# Mutating a helical minibinder against a PRC-barrel protein

Our starting design was a helical minibinder of 91 residues, modelled against a PRC-barrel domain containing protein from the Terrabacteria group.

Starting design: MTIKEKYELMLEIGKEIIKTLKDLQKDPDFANDPDMEIKINVPAGKANKYFLKVMKAKEPKEEDLDNFLKHANEFFEKLAEFKEKVAKARQ

Target: MTDTNDRHDTPAAYDSDDTPTLFSLNDESYDVKDPAEDVRNRTVVDRNGEEIGSIDDLLIDDREHKVRFLRVTSGGFLGIGAKHRLIPVDAVTRITEDTVSVDQTGEQVGSGPEYDPTVASDEAWRKDAHRDDGYYGGLYKHYGYSPYWTPGYAYPAYPFYL

This is the structural model for those sequences.
Amino acid sequence: MTDTNDRHDTPAAYDSDDTPTLFSLNDESYDVKDPAEDVRNRTVVDRNGEEIGSIDDLLIDDREHKVRFLRVTSGGFLGIGAKHRLIPVDAVTRITEDTVSVDQTGEQVGSGPEYDPTVASDEAWRKDAHRDDGYYGGLYKHYGYSPYWTPGYAYPAYPFYL
Amino acid sequence: MTIKEKYELMLEIGKEIIKTLKDLQKDPDFANDPDMEIKINVPAGKANKYFLKVMKAKEPKEEDLDNFLKHANEFFEKLAEFKEKVAKARQ
Repeated sequence: MTDTNDRHDTPAAYDSDDTPTLFSLNDESYDVKDPAEDVRNRTVVDRNGEEIGSIDDLLIDDREHKVRFLRVTSGGFLGIGAKHRLIPVDAVTRITEDTVSVDQTGEQVGSGPEYDPTVASDEAWRKDAHRDDGYYGGLYKHYGYSPYWTPGYAYPAYPFYL
Repeated sequence: MTIKEKYELMLEIGKEIIKTLKDLQKDPDFANDPDMEIKINVPAGKANKYFLKVMKAKEPKEEDLDNFLKHANEFFEKLAEFKEKVAKARQ
């Protein structure tokens, strides 16, 4: 029996084998080609100019190789008490040499879910996280943006790329 | 104070911050309070930024030492307020 692919009307939703993966830029497999796009180590400031943390990693999708989330570490001293959160790049309002500004308050960011990179290494977790009600979908809902896998999504323009 | 004196003070304060954070983490009344992140861990992180800048520099800059001391002072002021809040909430 020949197997034919008749899915010419497939909706924008991913097939089970076609789910994107987000990978860590800190992963040794990838280098940033444009240093201006590597915002790691920059300070994150909220809508009011208050410092809320710093960028310690970038999550990049494996299809378009675009940064989808900033991984922000907030708090702690020499590793004690530090927390990690993801902020979608859609939240960025300004990028300077030293800072990345986001549209939310520190309270709004702090009320979002924590990110645990040890859990995120699990392959089943990563596939489930891309559901609209999964971890990444929940982040987009928390911040009020459309998920990047939504049909018609437009990658945000940033001033420092202009 | 001289740059050398500020550097030595930074090292002593860093030890105190470490001990403080470890002690707070052992007590659920502090560790599980939402204010732990905002009032304690965030200010500690601001001090940590300048601590690391000083430790990584070939020659420490007085500006970075001054910023460390500023944020460390802020940390301890917020710590005192947090301890008072938790003590009041006991029982």

The binder sat over a glycine-rich target loop running from Ser74 to Gly81. Binder residues Ile17, Ile18 and Leu21 on helix 1, Asn48 and Phe51 on helix 3, and Phe68 on helix 4 surrounded the loop's Phe77, with target Leu78 and Ile80 held alongside. Binder Asn41, Gly45 and Asn48 hydrogen-bonded to the loop's backbone, and binder Glu37 formed a salt bridge with target Arg85.

Every structure and binding effect here came from a model, so none should be taken as an experimental result. Each mutant was compared with the parent sequence, meaning the best design up to that point.

## N48S

N48S made no real difference in the prediction. Like the asparagine, binder Ser48 lay against target Phe77 and hydrogen-bonded to the backbone of Leu78. A smaller polar side chain could apparently do the same job. The parent sequence stayed as it was.

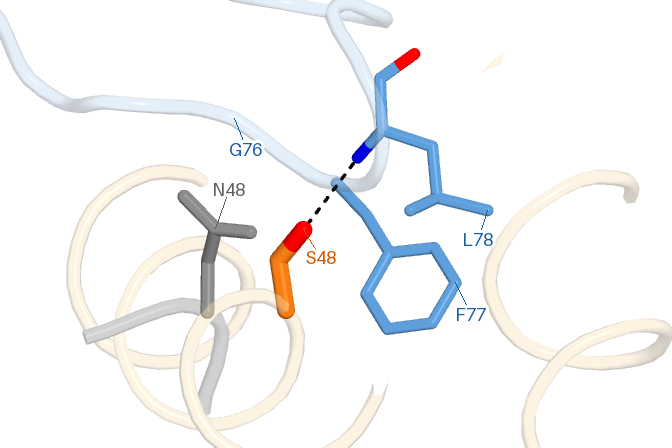
N48S beside target Gly76, Phe77 and Leu78, with the old side chain in gray, the new one in orange and the target's residues in blue. Dashes in these pictures mark polar contacts in a single prediction; a bond that most other predictions lack is treated as absent in the text.

## I18F+N48L

I18F+N48L underperformed badly in silico and was dropped. Binder Ile18 had touched target Phe77 and Ile80, but the mutant could not be placed reliably, so there were no new contacts to read. Leucine's side chain cannot make a hydrogen bond, which may have mattered at position 48, though the bulkier Phe18 could also have contributed.

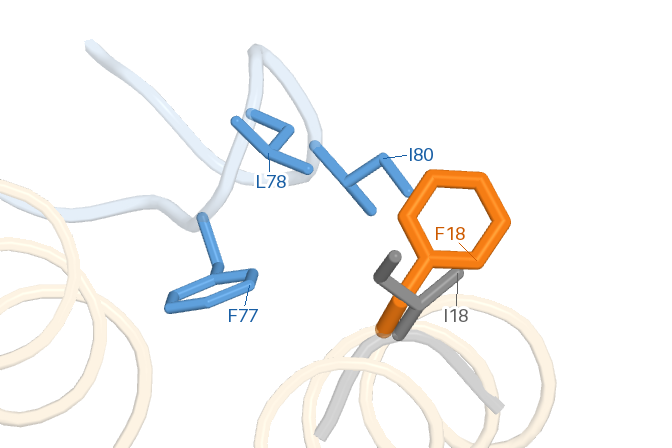
I18F near target Phe77, Leu78 and Ile80, with the mutant overlaid on the earlier pose.

## L21F+K46E

L21F+K46E came out level with the parent sequence and was not kept. Binder Phe21 retained leucine's contacts with target Phe77 and Ile80 and also reached Gly76 and Gly81. Meanwhile, binder position 46 lost touch with target Glu51, as might be expected of like charges, and binder Lys22 left Ile80. Gains and losses may have cancelled, or neither may have mattered much.

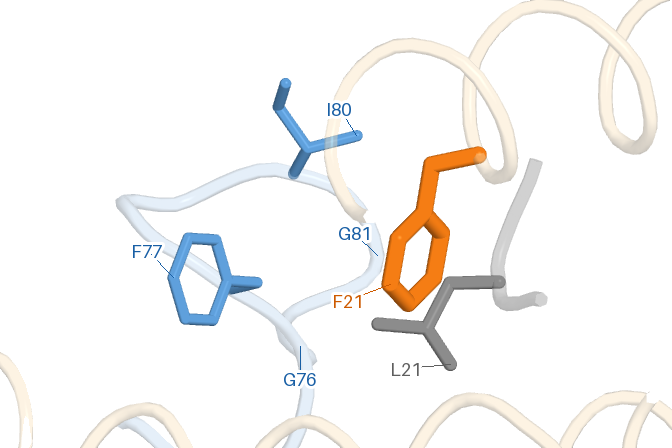
L21F among target Gly76, Phe77, Ile80 and Gly81.

## N48S+F51Y

N48S+F51Y left predicted binding essentially unchanged, so the parent sequence stood. Binder Ser48 again held the backbone of target Leu78, and binder Tyr51 covered Phe77 and Leu78 as the phenylalanine had. The added hydroxyl seemed tolerated but found no hydrogen-bonding partner on the target.

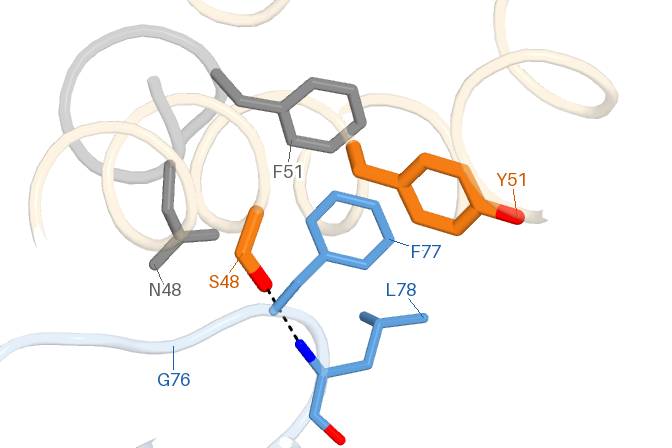
N48S+F51Y next to target Gly76, Phe77 and Leu78.

## L21R+K46Q

L21R+K46Q was predicted to diminish binding sharply and was discarded. The model found no convincing placement for it. Binder Leu21 had rested on target Phe77 and Ile80, a greasy setting that would poorly suit a charged arginine. Because position 46 had already accepted glutamate, Arg21 was the likelier cause, although it was not tested alone.

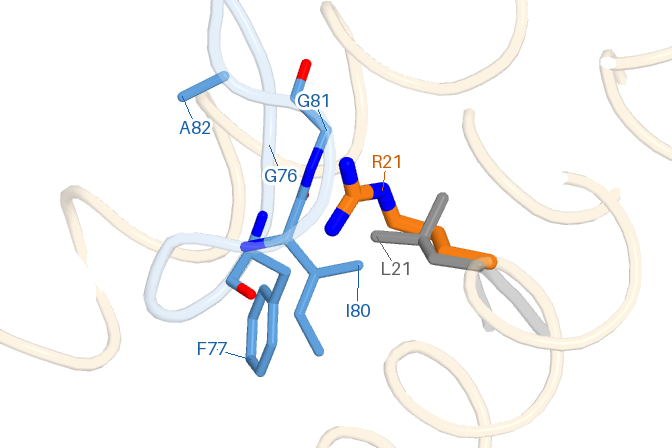
L21R near target Gly76, Phe77, Ile80, Gly81 and Ala82, superimposed on the earlier pose.

## F51I

F51I performed about as well as the parent sequence in silico and did not replace it. Binder Ile51 still touched target Phe77 but no longer reached Leu78. Elsewhere, binder Ala47 closed against Phe77, and Glu37 lost its salt bridge to target Arg85. An aromatic ring thus appeared dispensable at position 51 when another sizeable hydrophobic group took its place.

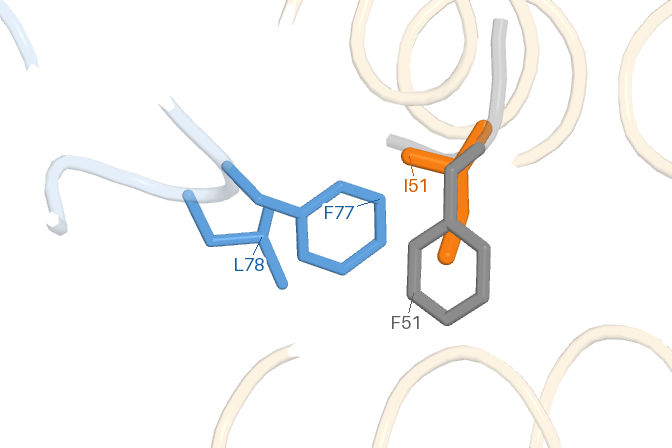
F51I beside target Phe77 and Leu78.

## Q25E+N48S

Q25E+N48S came out neither ahead nor behind in the prediction and was set aside. On binder helix 1, Gln25 had only grazed target Ile80 and Gly81, whereas Glu25 hydrogen-bonded to the Gly81 backbone. Binder Ser48 behaved as before. A new hydrogen bond at the rim may earn little, since water competes for the same groups.

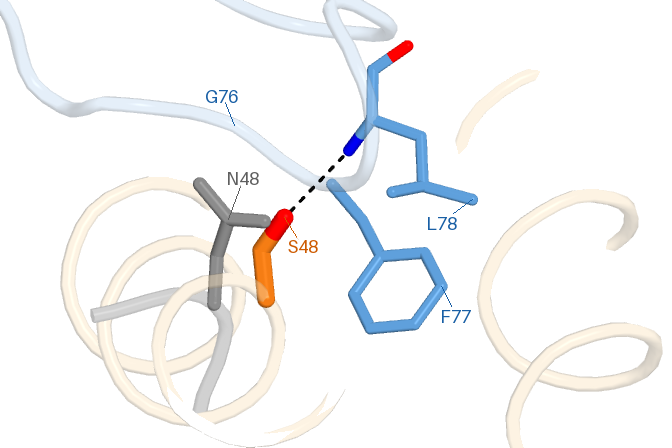
N48S with target Gly76, Phe77 and Leu78.

## K78Y

K78Y outperformed the parent sequence in silico and took its place. Neither lysine nor tyrosine at this position on binder helix 4 made lasting contact with the target, so the contacts did not explain the gain. An effect on the binder's own fold was one possibility.

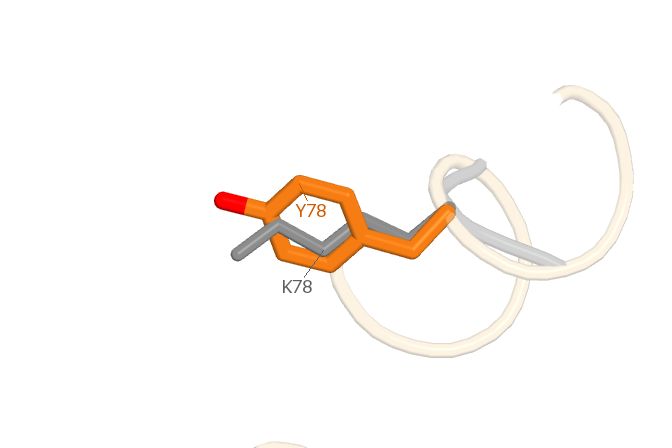
K78Y with the old binder overlaid on the new pose and no target residue close enough to draw.

## A47L+F51I

A47L+F51I came out behind in the prediction, leaving the K78Y design as the parent sequence. Binder Leu47 pressed against target Phe77, which alanine had only brushed. However, binder Ile51 again fell short of target Leu78, and binder Ile18 lost Ile80. F51I alone had been neutral in the earlier background, which suggested that the larger Leu47, or the combination, disturbed the fit around the loop.

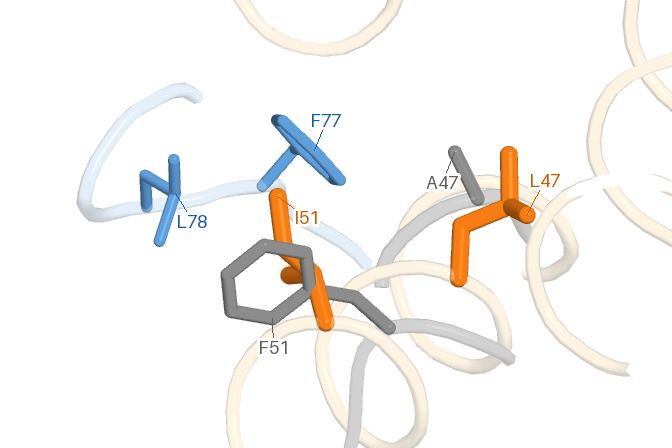
A47L+F51I against target Phe77 and Leu78.

## N48L+F68Y

N48L+F68Y fell far behind in the prediction and was rejected, with no dependable binding arrangement to inspect. Binder Asn48 and Phe68 had both bordered target Phe77. Both mutants carrying Leu48 had now fared this way, while serine was tolerated, which hinted that the backbone of target Leu78 needed a polar partner. Still, the hydroxyl of Tyr68 could also have been unwelcome here.

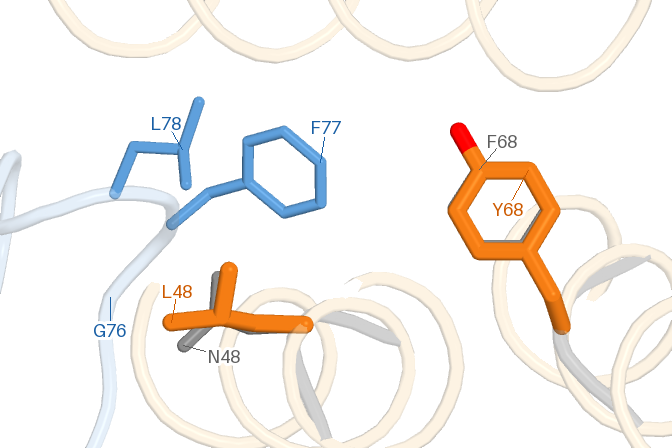
N48L+F68Y near target Gly76, Phe77 and Leu78, shown on the earlier design's pose.

## D35G+L52Q

D35G+L52Q was predicted to boost binding substantially and became the parent sequence. Neither helix 3 position did much directly. Binder Gly35 skimmed target Glu107, where the aspartate had made no stable contact, and binder Gln52 grazed target Leu78 just as leucine had.

The larger changes came elsewhere. Binder Pro34 now met Gly110 and Ser111 on a target helix, and binder Ile38 met target Ile52. In exchange, binder Ile18 lost Ile80, and Asn41 lost its backbone bond to Gly76 and its packing against Gly81. Removing a negative charge near Glu107 may have let the start of helix 3 settle closer, but the two mutations were never separated.

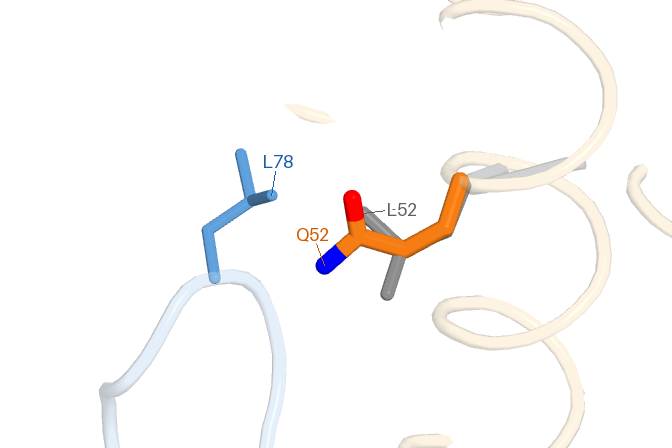
L52Q beside target Leu78, with the old binder overlaid on the new pose.

## V42H+K46N

V42H+K46N underperformed by a wide margin in silico and was not carried forward. Binder His42 lay against target Glu51 and Ile52, as valine had. Binder Lys46, though, had formed a salt bridge with Glu51 in this parent sequence, and neutral Asn46 hardly reached it. Losing that charge pair was a plausible cause, although binder Asn41 also rearranged its hydrogen bonds to the target loop.

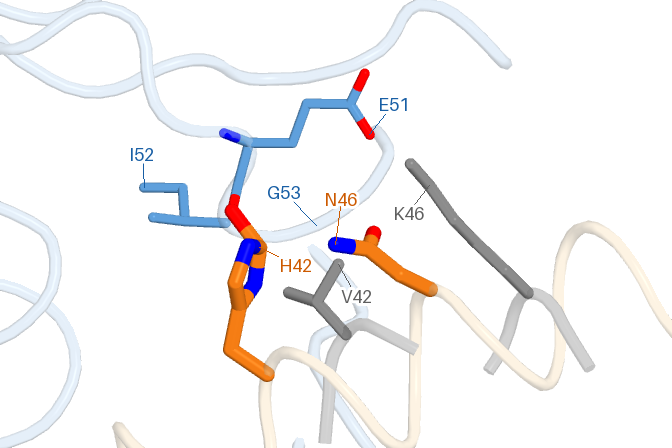
V42H+K46N with target Glu51, Ile52 and Gly53.

## V42H+P60V

V42H+P60V also came out far behind in the prediction and was dropped. Binder His42 added a hydrogen bond to the backbone of target Glu51 and a contact with Gly53, but binder Glu37 lost its salt bridge to target Lys83. Position 60, in a binder loop, stayed clear of the target with either residue. Removing its proline might have loosened the fold, but the contacts did not settle the cause.

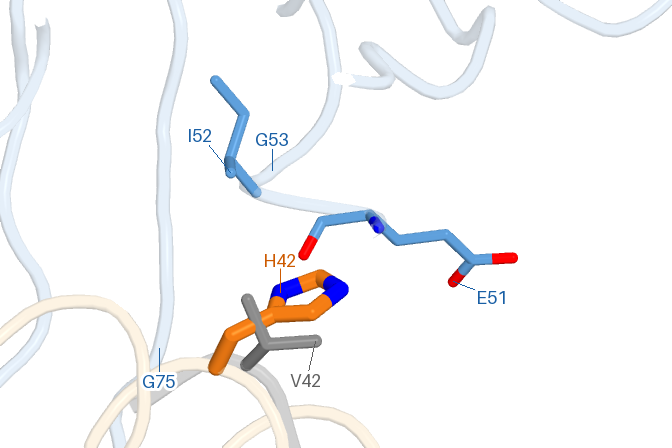
V42H near target Glu51, Ile52, Gly53 and Gly75.

## E81K

E81K had no appreciable effect on predicted binding, and the parent sequence was retained. This position on binder helix 4 did not engage the target with either charge. A salt bridge appeared elsewhere, between binder Lys39 and target Glu50, without evident benefit.

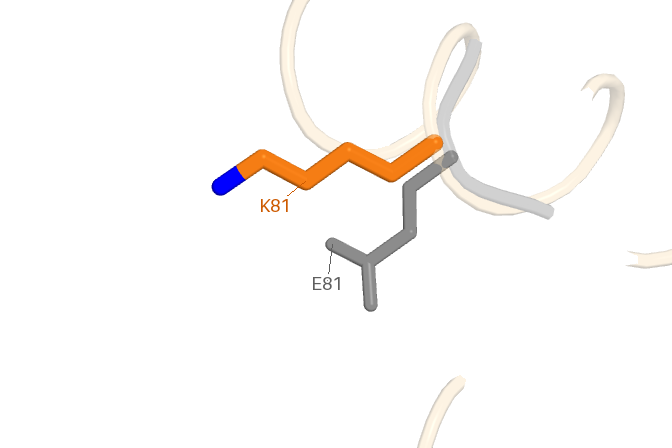
E81K, with no target residue near enough to be shown.

## I18Y+F68W

I18Y+F68W matched the parent sequence in silico and was not adopted. Binder Tyr18 kept isoleucine's contacts with target Phe77 and Leu78 and added Ile80, while binder Trp68 touched Phe77 as phenylalanine had. Binder Gln25 gained contact with Ile80, and Ala47 lost Phe77. There seemed to be room for larger rings here, but no reward for them.

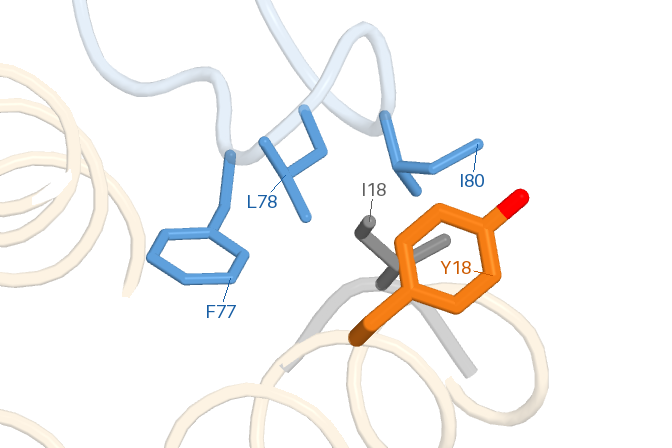
I18Y alongside target Phe77, Leu78 and Ile80.

## V42H+P43K

V42H+P43K came out ahead in the prediction and became the parent sequence. Binder Pro43 had made no consistent target contact, whereas Lys43 formed a salt bridge with target Glu51. Binder His42 kept valine's contacts, reached Gly53, and hydrogen-bonded to Glu51 and, backbone to backbone, to Ser74. Binder Ile38 also gained target Arg85 and Val109, and Ile18 regained Ile80.

His42 had appeared in two mutants with much poorer predictions, so its value probably depended on its company. Lys43 supplied a positive charge beside an acidic residue, and removing proline may have helped helix 3 adjust. Neither mutation was tested singly.

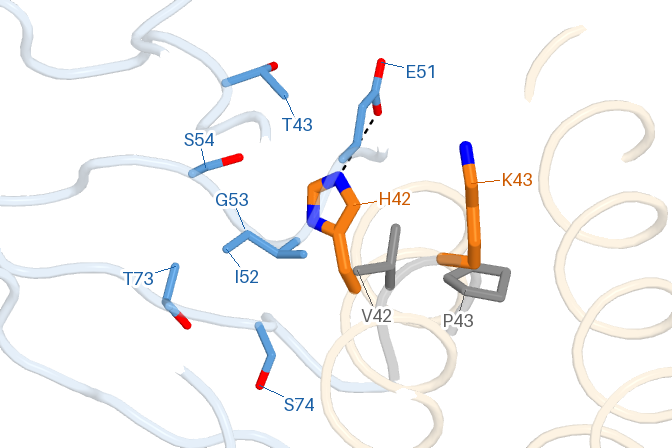
V42H+P43K with target Thr43, Glu51, Ile52, Gly53, Ser54, Thr73 and Ser74.

## L21F+F51N

L21F+F51N was predicted to diminish binding greatly and was not kept. Binder Phe21 added target Gly76 to leucine's contacts, while binder Asn51 touched Phe77 but lost Leu78. Binder Asn41 gave up its hydrogen bonds to Gly76 and Gly81, bonding to Gly75 instead. Phe21 had been tolerated earlier, as had tyrosine and isoleucine at position 51, so the small, polar Asn51 was the stronger suspect.

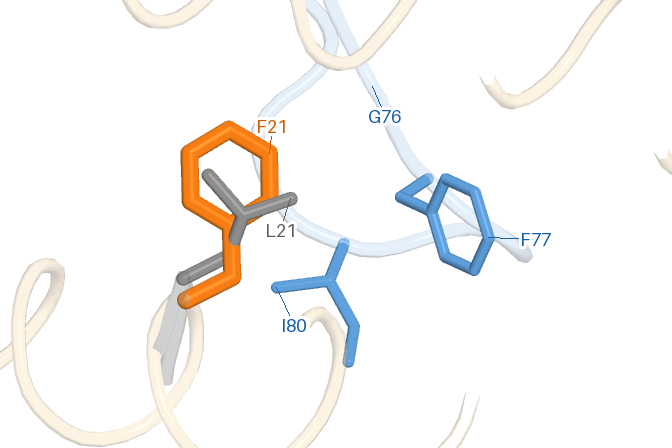
L21F next to target Gly76, Phe77 and Ile80.

## The resulting design

The best design carried D35G+V42H+P43K+L52Q+K78Y. It far outperformed the starting design in silico, and its interface was predicted with confidence.

Final sequence: MTIKEKYELMLEIGKEIIKTLKDLQKDPDFANDPGMEIKINHKAGKANKYFQKVMKAKEPKEEDLDNFLKHANEFFEYLAEFKEKVAKARQ

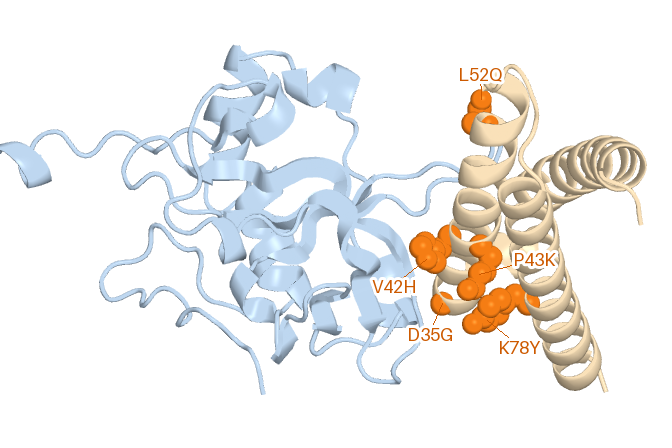
The whole final complex, with the target in pale blue, the binder in pale orange and side chains that differ from the start as orange spheres.

## What the predictions favored

Above all, the predictions favored a hydrophobic cradle for target Phe77, Leu78 and Ile80, built from binder positions 17, 18, 21, 47, 51 and 68. Larger aromatics were tolerated at 18, 21 and 68 without a gain, and alanine sufficed at 47. The loop's backbone was held by binder Asn41, Gly45 and a small polar side chain at 48, either asparagine or serine.

The favored designs extended this grip along helix 3. Binder Pro34 and hydrophobic Ile38 met the target helix around Gly110, with glycine at 35 near Glu107. Binder Lys39, Lys43 and Lys46 paired with target Glu50 and Glu51, and binder Glu37 with target Lys83 and Arg85. His42 was favored only alongside Lys43. Gln52 and Tyr78 were retained, though their contacts offered no explanation.

The changes to avoid, all inferred from paired mutations, were a charge at binder position 21, leucine at 47 or 48, a small polar residue at 51, and loss of the Lys46 salt bridge once it had formed. The predictions favored keeping the cradle intact and matching the charges beside it over simply adding bulk.